A methionine, whose flexible nonpolar side chain can mould itself against a partner, lay among leucines and phenylalanines near the C-terminus of the target, a winged helix-turn-helix domain-containing protein from Microbacterium. The starting design was an 85-residue minibinder that laid two helices across this surface. All structures and effects on binding described here were computed, and none was measured in a laboratory.

Target sequence: MPRKSPTPALSGAAATAHRAIQNEARLGILHFLLRAGTATRADIAAGTGLTVSTALVALRDLEQAGYLTTNVEGDRAGRRVEYSIDRQRVTADLFDFMGWLLG

Starting binder sequence: HEEEEEDEELLRRIEELERMLREFKRDMEREVERLRRAAREGGGEGSEEGEEAYIAFLRAIASEVDFLMELLRALREVVEEEMQQ

Computed backbone of the complex, before any changes:
Amino acid sequence: MPRKSPTPALSGAAATAHRAIQNEARLGILHFLLRAGTATRADIAAGTGLTVSTALVALRDLEQAGYLTTNVEGDRAGRRVEYSIDRQRVTADLFDFMGWLLG
Amino acid sequence: HEEEEEDEELLRRIEELERMLREFKRDMEREVERLRRAAREGGGEGSEEGEEAYIAFLRAIASEVDFLMELLRALREVVEEEMQQ
């Protein structure tokens, strides 16, 4: 029996939020940073239970999606990089996705 | 002040979304159980690949809803803490 497709196509901010939530590592990091505010990669790995390499990949993906900011612009070599969540953007995009899903 | 009113509205929207997501998840789980029961009662005929893929998709969506509810809970707690400061 064929499944009926969702009415609207997933696009824009909702699609970005949906891609972010498809990965347990990314969700774990967002969940951790919402409570912690700011943290280093090592703190994030320890707080989420992720390996450092898994945390690194997930942090890069979240940063590329626009959900994280850091205290360092440019070259990060030799610096203590701290990640923070862009709460307003994450909230807005997730609300857009939830609106699409529940519509 | 305006910021406090915006935070109260945000909390109300979070609570509404949490309620709607719980209901959506229950609906998805009922559909999965209905499909699995129909397959068992079909006389042992193997599930079609399409039906198994559809069930897996519904389960994946239900799991994503769990993660969304955890994020909403964390967000609510942060906003509530900020309003008490």

The binder's first helix covered target F95, M98, L101 and L102. Its second helix also reached M98, along with target I21, L27, H31 and their neighbours, and formed salt bridges to target R35 and R87. Each candidate carried one or more substitutions in the binder and was compared with the parent, the best design up to that point.

L21V was predicted to impair binding. Binder L21, on the first helix, had rested against target M98 and L102, but with valine there the complex could not be placed reliably. Valine is one carbon shorter than leucine and less suited to a helix, so it may have fallen short of the target or unsettled the backbone. The starting design remained the parent.

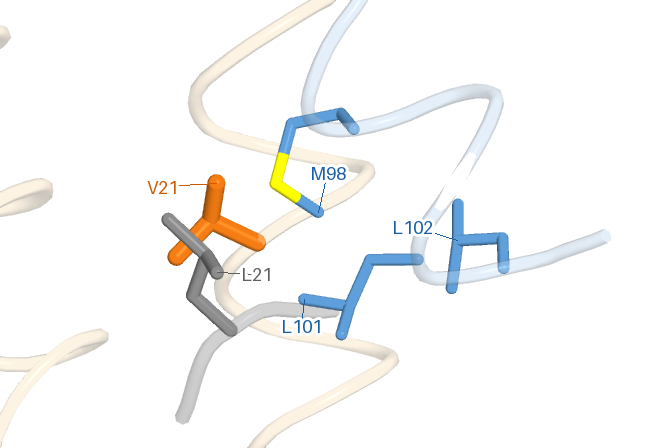
L21V near target M98, L101 and L102, with the old side chain in gray, the new one in orange and target residues in blue. Only one of the repeated predictions is pictured each time, with dashes for its possible hydrogen bonds; only those that persist from model to model count as bonds in the text.

E51Q left predicted affinity about the same. Neither glutamate nor glutamine at this position on the binder's second helix made a lasting contact with the target. The exchange removes a charge while preserving size, and that charge apparently mattered little. The substitution was not kept.

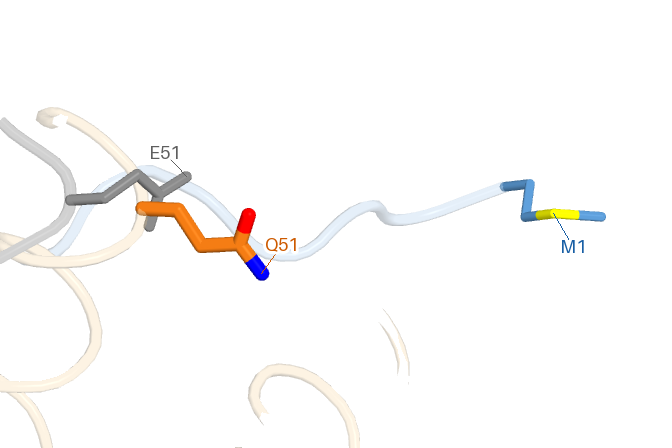
E51Q, shown with target M1.

With L68G/A74V, computed binding went down sharply. Both positions lay on the second helix, where L68 had fitted against target I21, F97 and M98, and A74 against target L34 and R35. Glycine removed a large nonpolar side chain, while valine added bulk in place of a small one. No dependable binding geometry emerged, and this candidate could not show which change was responsible.

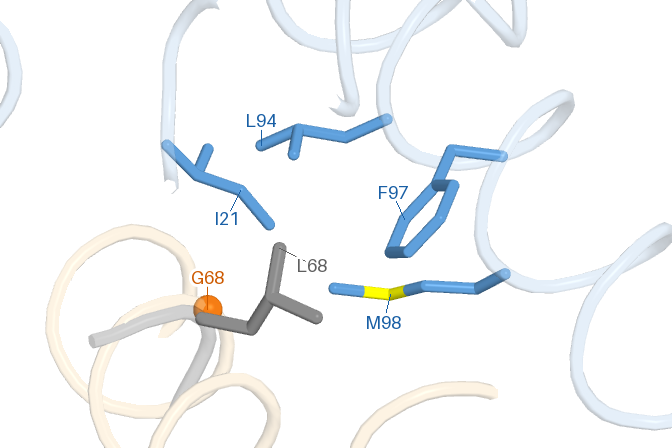
L68G among target I21, L94, F97 and M98.

A74R alone was expected to be a much weaker binder. The alanine's methyl group had sat beside target L34 and R35, and the arginine variant had no well-defined position on the target. A long, positive side chain next to R35 plausibly caused both crowding and repulsion, especially as binder R73 already lay near that charge.

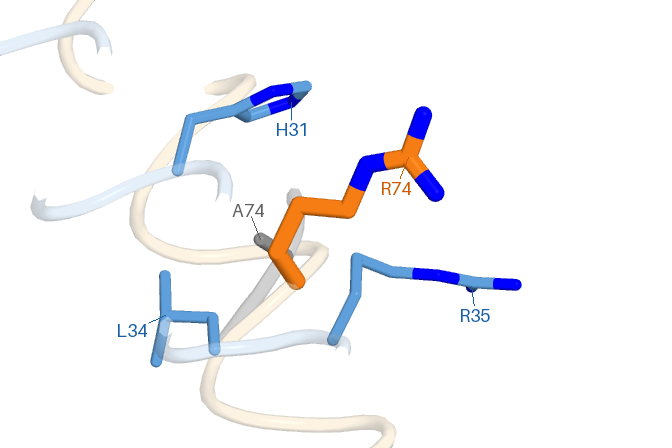
A74R beside target H31, L34 and R35.

The modelled interaction for L72A/E82Q was far weaker than the parent's. On the second helix, L72 had touched target M98 and E82 had formed a salt bridge with target R87. Alanine has much less nonpolar surface to offer, and neutral glutamine cannot form an ion pair. Either loss might explain why the complex became uncertain, and the parent was unchanged.

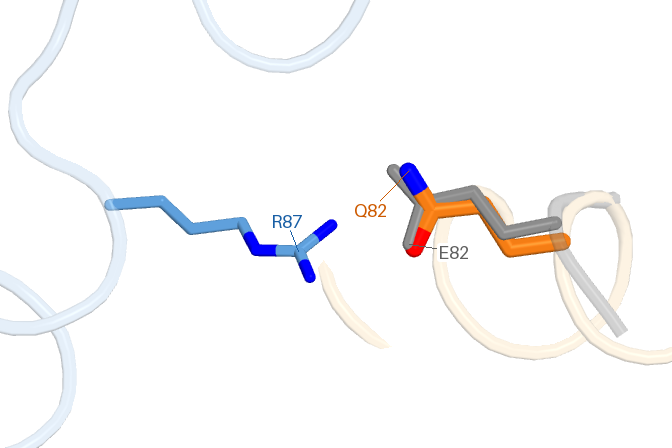
E82Q near target R87, with the variant laid onto the earlier design's pose.

V79Y was predicted to improve binding. Near the end of the binder's second helix, valine had only grazed target R87, whereas the longer tyrosine reached target T91 and formed a hydrogen bond. Binder V78 also came to rest on R87. In exchange, binder F67 lost contact with target E24, and binder L75 and E82 lost their packing and salt bridge, respectively, with R87. The new contacts apparently outweighed these losses, and this candidate became the parent.

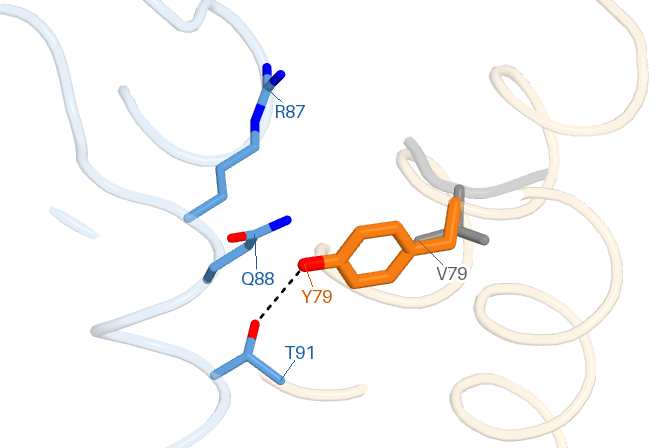
V79Y with target R87, Q88 and T91.

L71G lowered predicted affinity greatly. Binder L71 had projected from the second helix into a cluster formed by target L27, L30, H31 and L94. Glycine would leave that space empty and make the helix more flexible, which probably explains why no convincing complex was obtained.

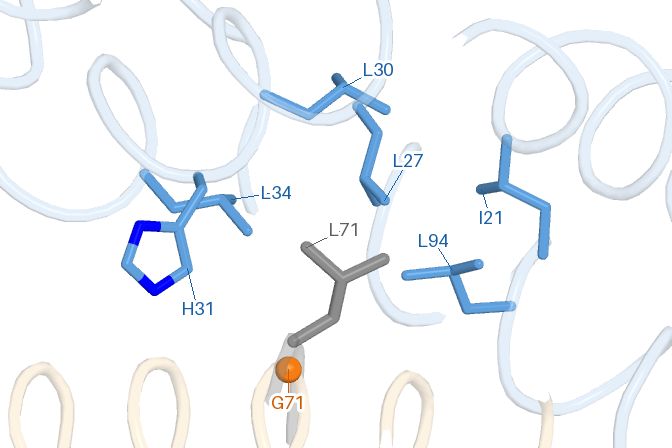
L71G among target I21, L27, L30, H31, L34 and L94, with the variant laid onto the earlier design's pose.

When L21V was introduced into the V79Y parent, computed binding fell steeply. Here the binder's leucine had been in steady contact with target L102, and the valine variant again lacked a reliable placement. The agreement between two parents suggested that nonpolar character was insufficient at this position, and that length or shape also mattered.

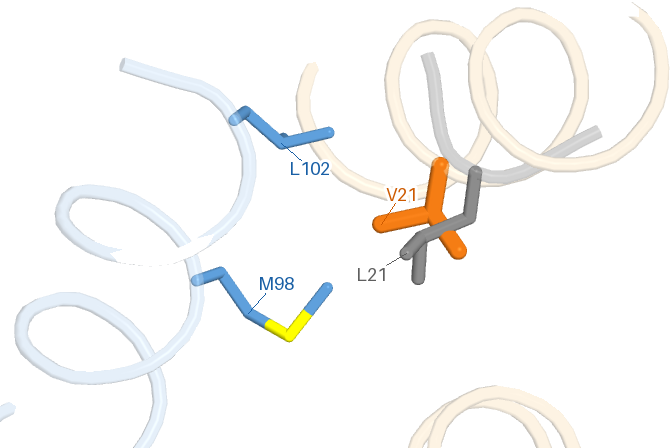
L21V next to target M98 and L102.

I14V/L58R/L68R was predicted to impair binding severely, and yielded no trustworthy complex. Binder I14, on the first helix, had leaned on target F95, while L58, on the second, had no regular partner on the target. Binder L68 had met target I21, F97 and M98. Placing a charge among those nonpolar residues was a likely cause, since arginine is costly to remove from water, but the other substitutions may have contributed.

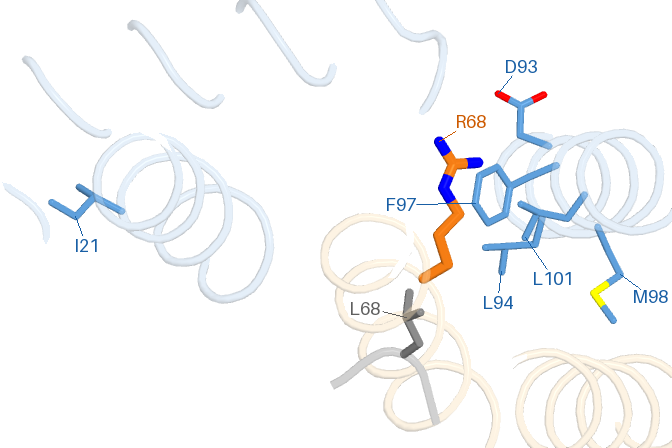
L68R surrounded by target I21, D93, L94, F97, M98 and L101.

For L10N/L58A, the modelled interaction got weaker. Binder L10, early in the first helix, had lain against the ring of target F95, which the polar asparagine only brushed. Position 58 made no steady target contact as either leucine or alanine, and the binder as a whole shifted on the target. Poorer cover of F95 was the most direct explanation, although an indirect effect of L58A could not be excluded.

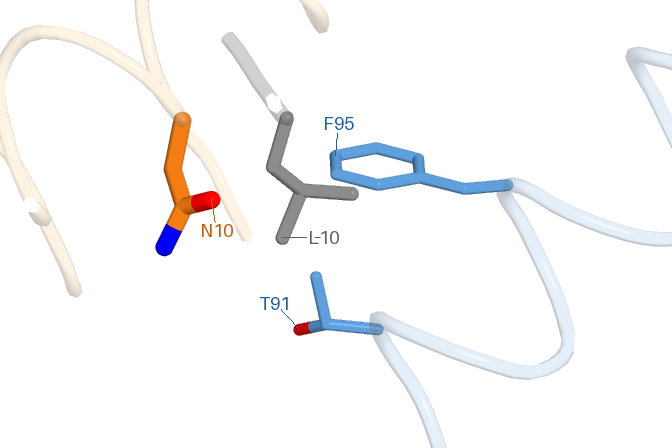
L10N near target T91 and F95.

E64F/L68F was expected to bind far more weakly than the parent. On the second helix, E64 had made a hydrogen bond to target H18, which a phenylalanine side chain cannot replace. The second phenylalanine kept position 68 nonpolar, but its rigid ring may have fitted poorly against target I21, F97 and M98. The predicted complex was too uncertain to distinguish these possibilities.

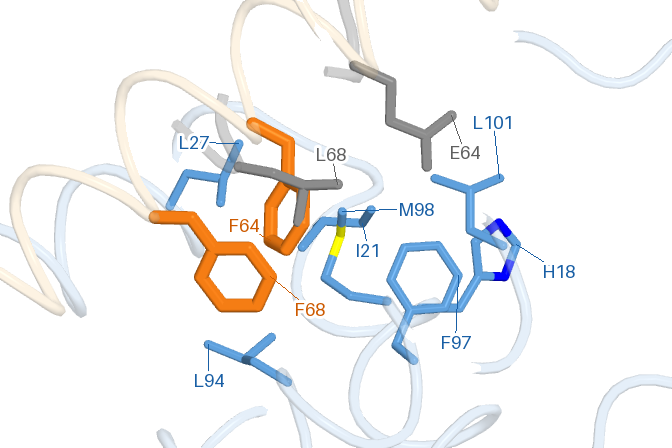
E64F/L68F with target H18, I21, L27, L94, F97, M98 and L101.

Computed binding went down markedly with D27I. The aspartate, on the binder's first helix, had touched only M1 at the target's N-terminus, yet the isoleucine variant found no well-supported placement. That peripheral contact did not explain so large an effect.

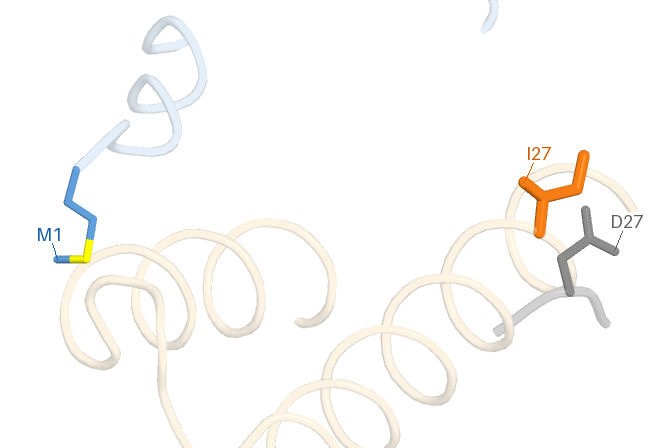
D27I beside target M1.

A74R, now made in the V79Y parent, again gave a much lower predicted affinity. The binder's alanine had still been lying against target R35, and arginine once more left the arrangement of the two proteins unresolved. This strengthened the inference that the position tolerated a large positive side chain poorly.

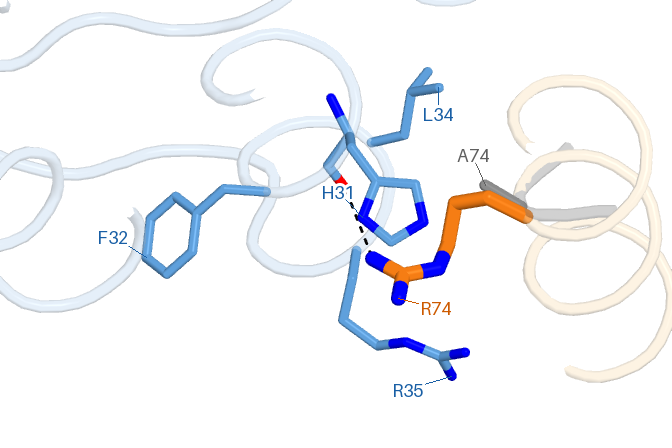
A74R with target H31, F32, L34 and R35.

R13G/F67W/Y79H was predicted to impair binding greatly. Binder R13 had packed against target F95, binder F67 against target L27, and binder Y79 had made the hydrogen bond to target T91. Glycine removed the first side chain, tryptophan enlarged the second, and histidine shortened the reach of the third. With no credible complex to inspect, the loss could not be assigned to any one of them.

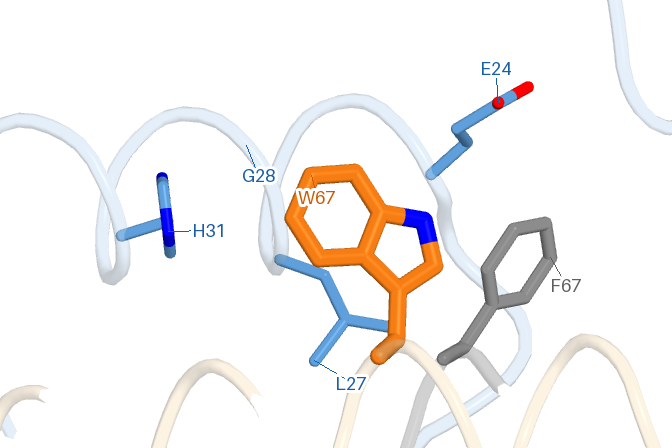
F67W near target E24, L27, G28 and H31.

L68G by itself made the modelled interaction much weaker. Without the leucine that had fitted against target I21, F97 and M98, the binder had no dependable placement. In this parent, therefore, the glycine was damaging even without A74V. Taken with the arginine and phenylalanine candidates, the result suggested a need for an aliphatic side chain of about leucine's size. The parent still carried only V79Y.

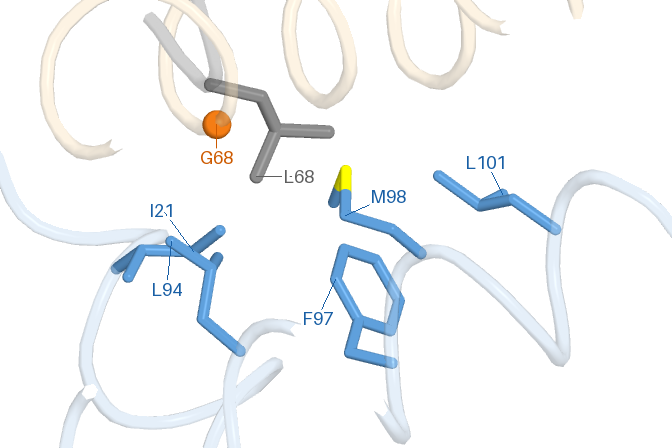
L68G with target I21, L94, F97, M98 and L101.

Predicted affinity was higher for L58Y/F67I. On the binder's second helix, F67 had contacted target L27, and isoleucine kept that contact while also reaching target I21. A compact, branched side chain may have nested between these aliphatic residues better than a flat ring. Y58, like the leucine before it, had no steady contact with the target, but its contribution was not tested separately. Both substitutions joined V79Y in the new parent.

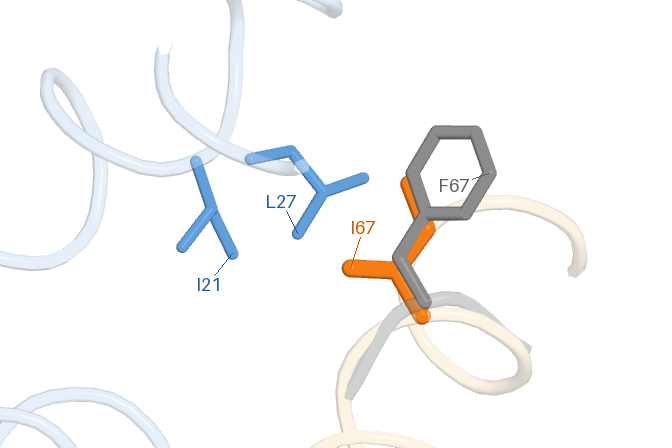
F67I against target I21 and L27.

M20Q made no appreciable difference to computed binding. Glutamine is polar but close to methionine in length, and from the binder's first helix it maintained the contact with target L102. Elsewhere, binder A74 lost contact with target R35. Position 20 probably lay near enough to the edge of the interface to accept an amide. The parent retained methionine.

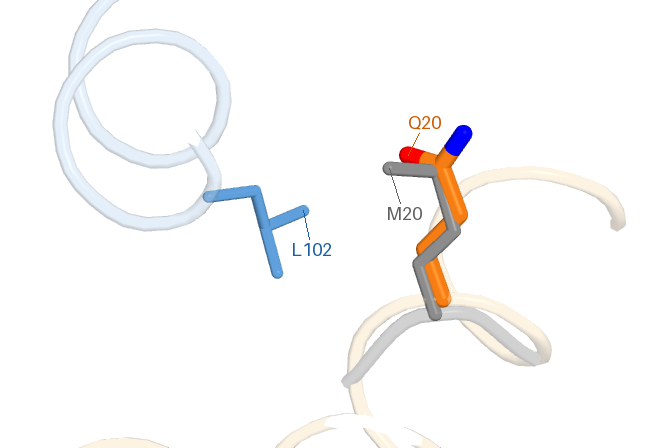
M20Q next to target L102.

F24L/E70D/E82D was expected to be a stronger binder. On the first helix, L24 covered target L101 and L102, as the phenylalanine had. On the second, position 70 only skimmed target H31 with either acid, and shortening E82 removed its faint contact with target R87. Binder L68 also lost contact with target I21, and binder A74 with target R35. These contacts did not account for the gain, and no single substitution could be credited. All three were carried into the new parent.

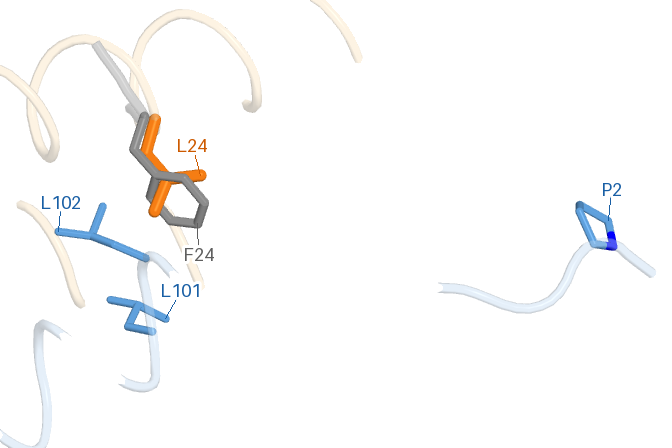
F24L with target P2, L101 and L102.

E31D was predicted to impair binding. Neither acid at this position on the binder's first helix contacted the target steadily, but binder L24 lost its contact with target L101. Aspartate favors a helix less than glutamate does, so the substitution may have acted indirectly through the backbone. It was not kept.

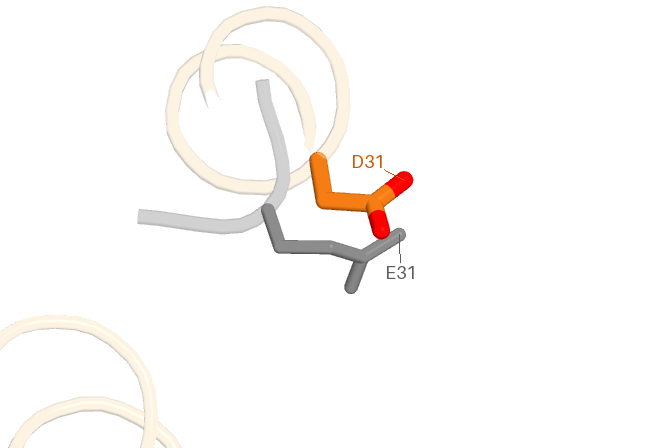
E31D, with no target residue close enough to be drawn.

The best design overall thus carried F24L/L58Y/F67I/E70D/V79Y/E82D. Its interface was modelled with confidence, and its predicted binding was far stronger than that of the starting design.

Final binder sequence: HEEEEEDEELLRRIEELERMLRELKRDMEREVERLRRAAREGGGEGSEEGEEAYIAFYRAIASEVDILMDLLRALREVYEEDMQQ

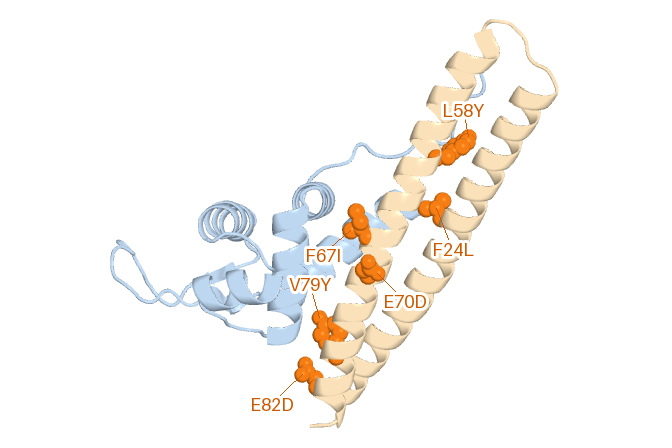
The whole final complex, with the target in pale blue, the binder in pale orange and side chains that differ from the start as orange spheres.

For this target, the predictions favored a continuous nonpolar face built from both binder helices. On the first, L10, R13, I14 and L17 covered target F95, while L17, M20, L21 and L24 spread over target M98, L101 and L102. On the second, I67 and L71 met target I21 and L27, L68 and L72 converged on target M98, and L75 lay against target L34 and T91. The evidence for keeping leucine was clearest at binder positions 21, 68 and 71, where single substitutions to smaller residues lowered predicted affinity. The best design used medium-sized aliphatic side chains at 24 and 67, although both arrived with other changes.

Around this core, the predictions favored a tyrosine at binder position 79 to hydrogen-bond with target T91, and retained V78 against target R87 and the acidic E77 paired with target R35. A salt bridge to R87 appeared dispensable, and binder positions 20 and 51 accepted glutamine. The computed results argued against glycine in the core, arginine at binder position 74 beside target R35 and, less conclusively, polar or charged side chains at 10 and 68. They also favored keeping binder D27 and E31, even though neither lay in the core of the interface.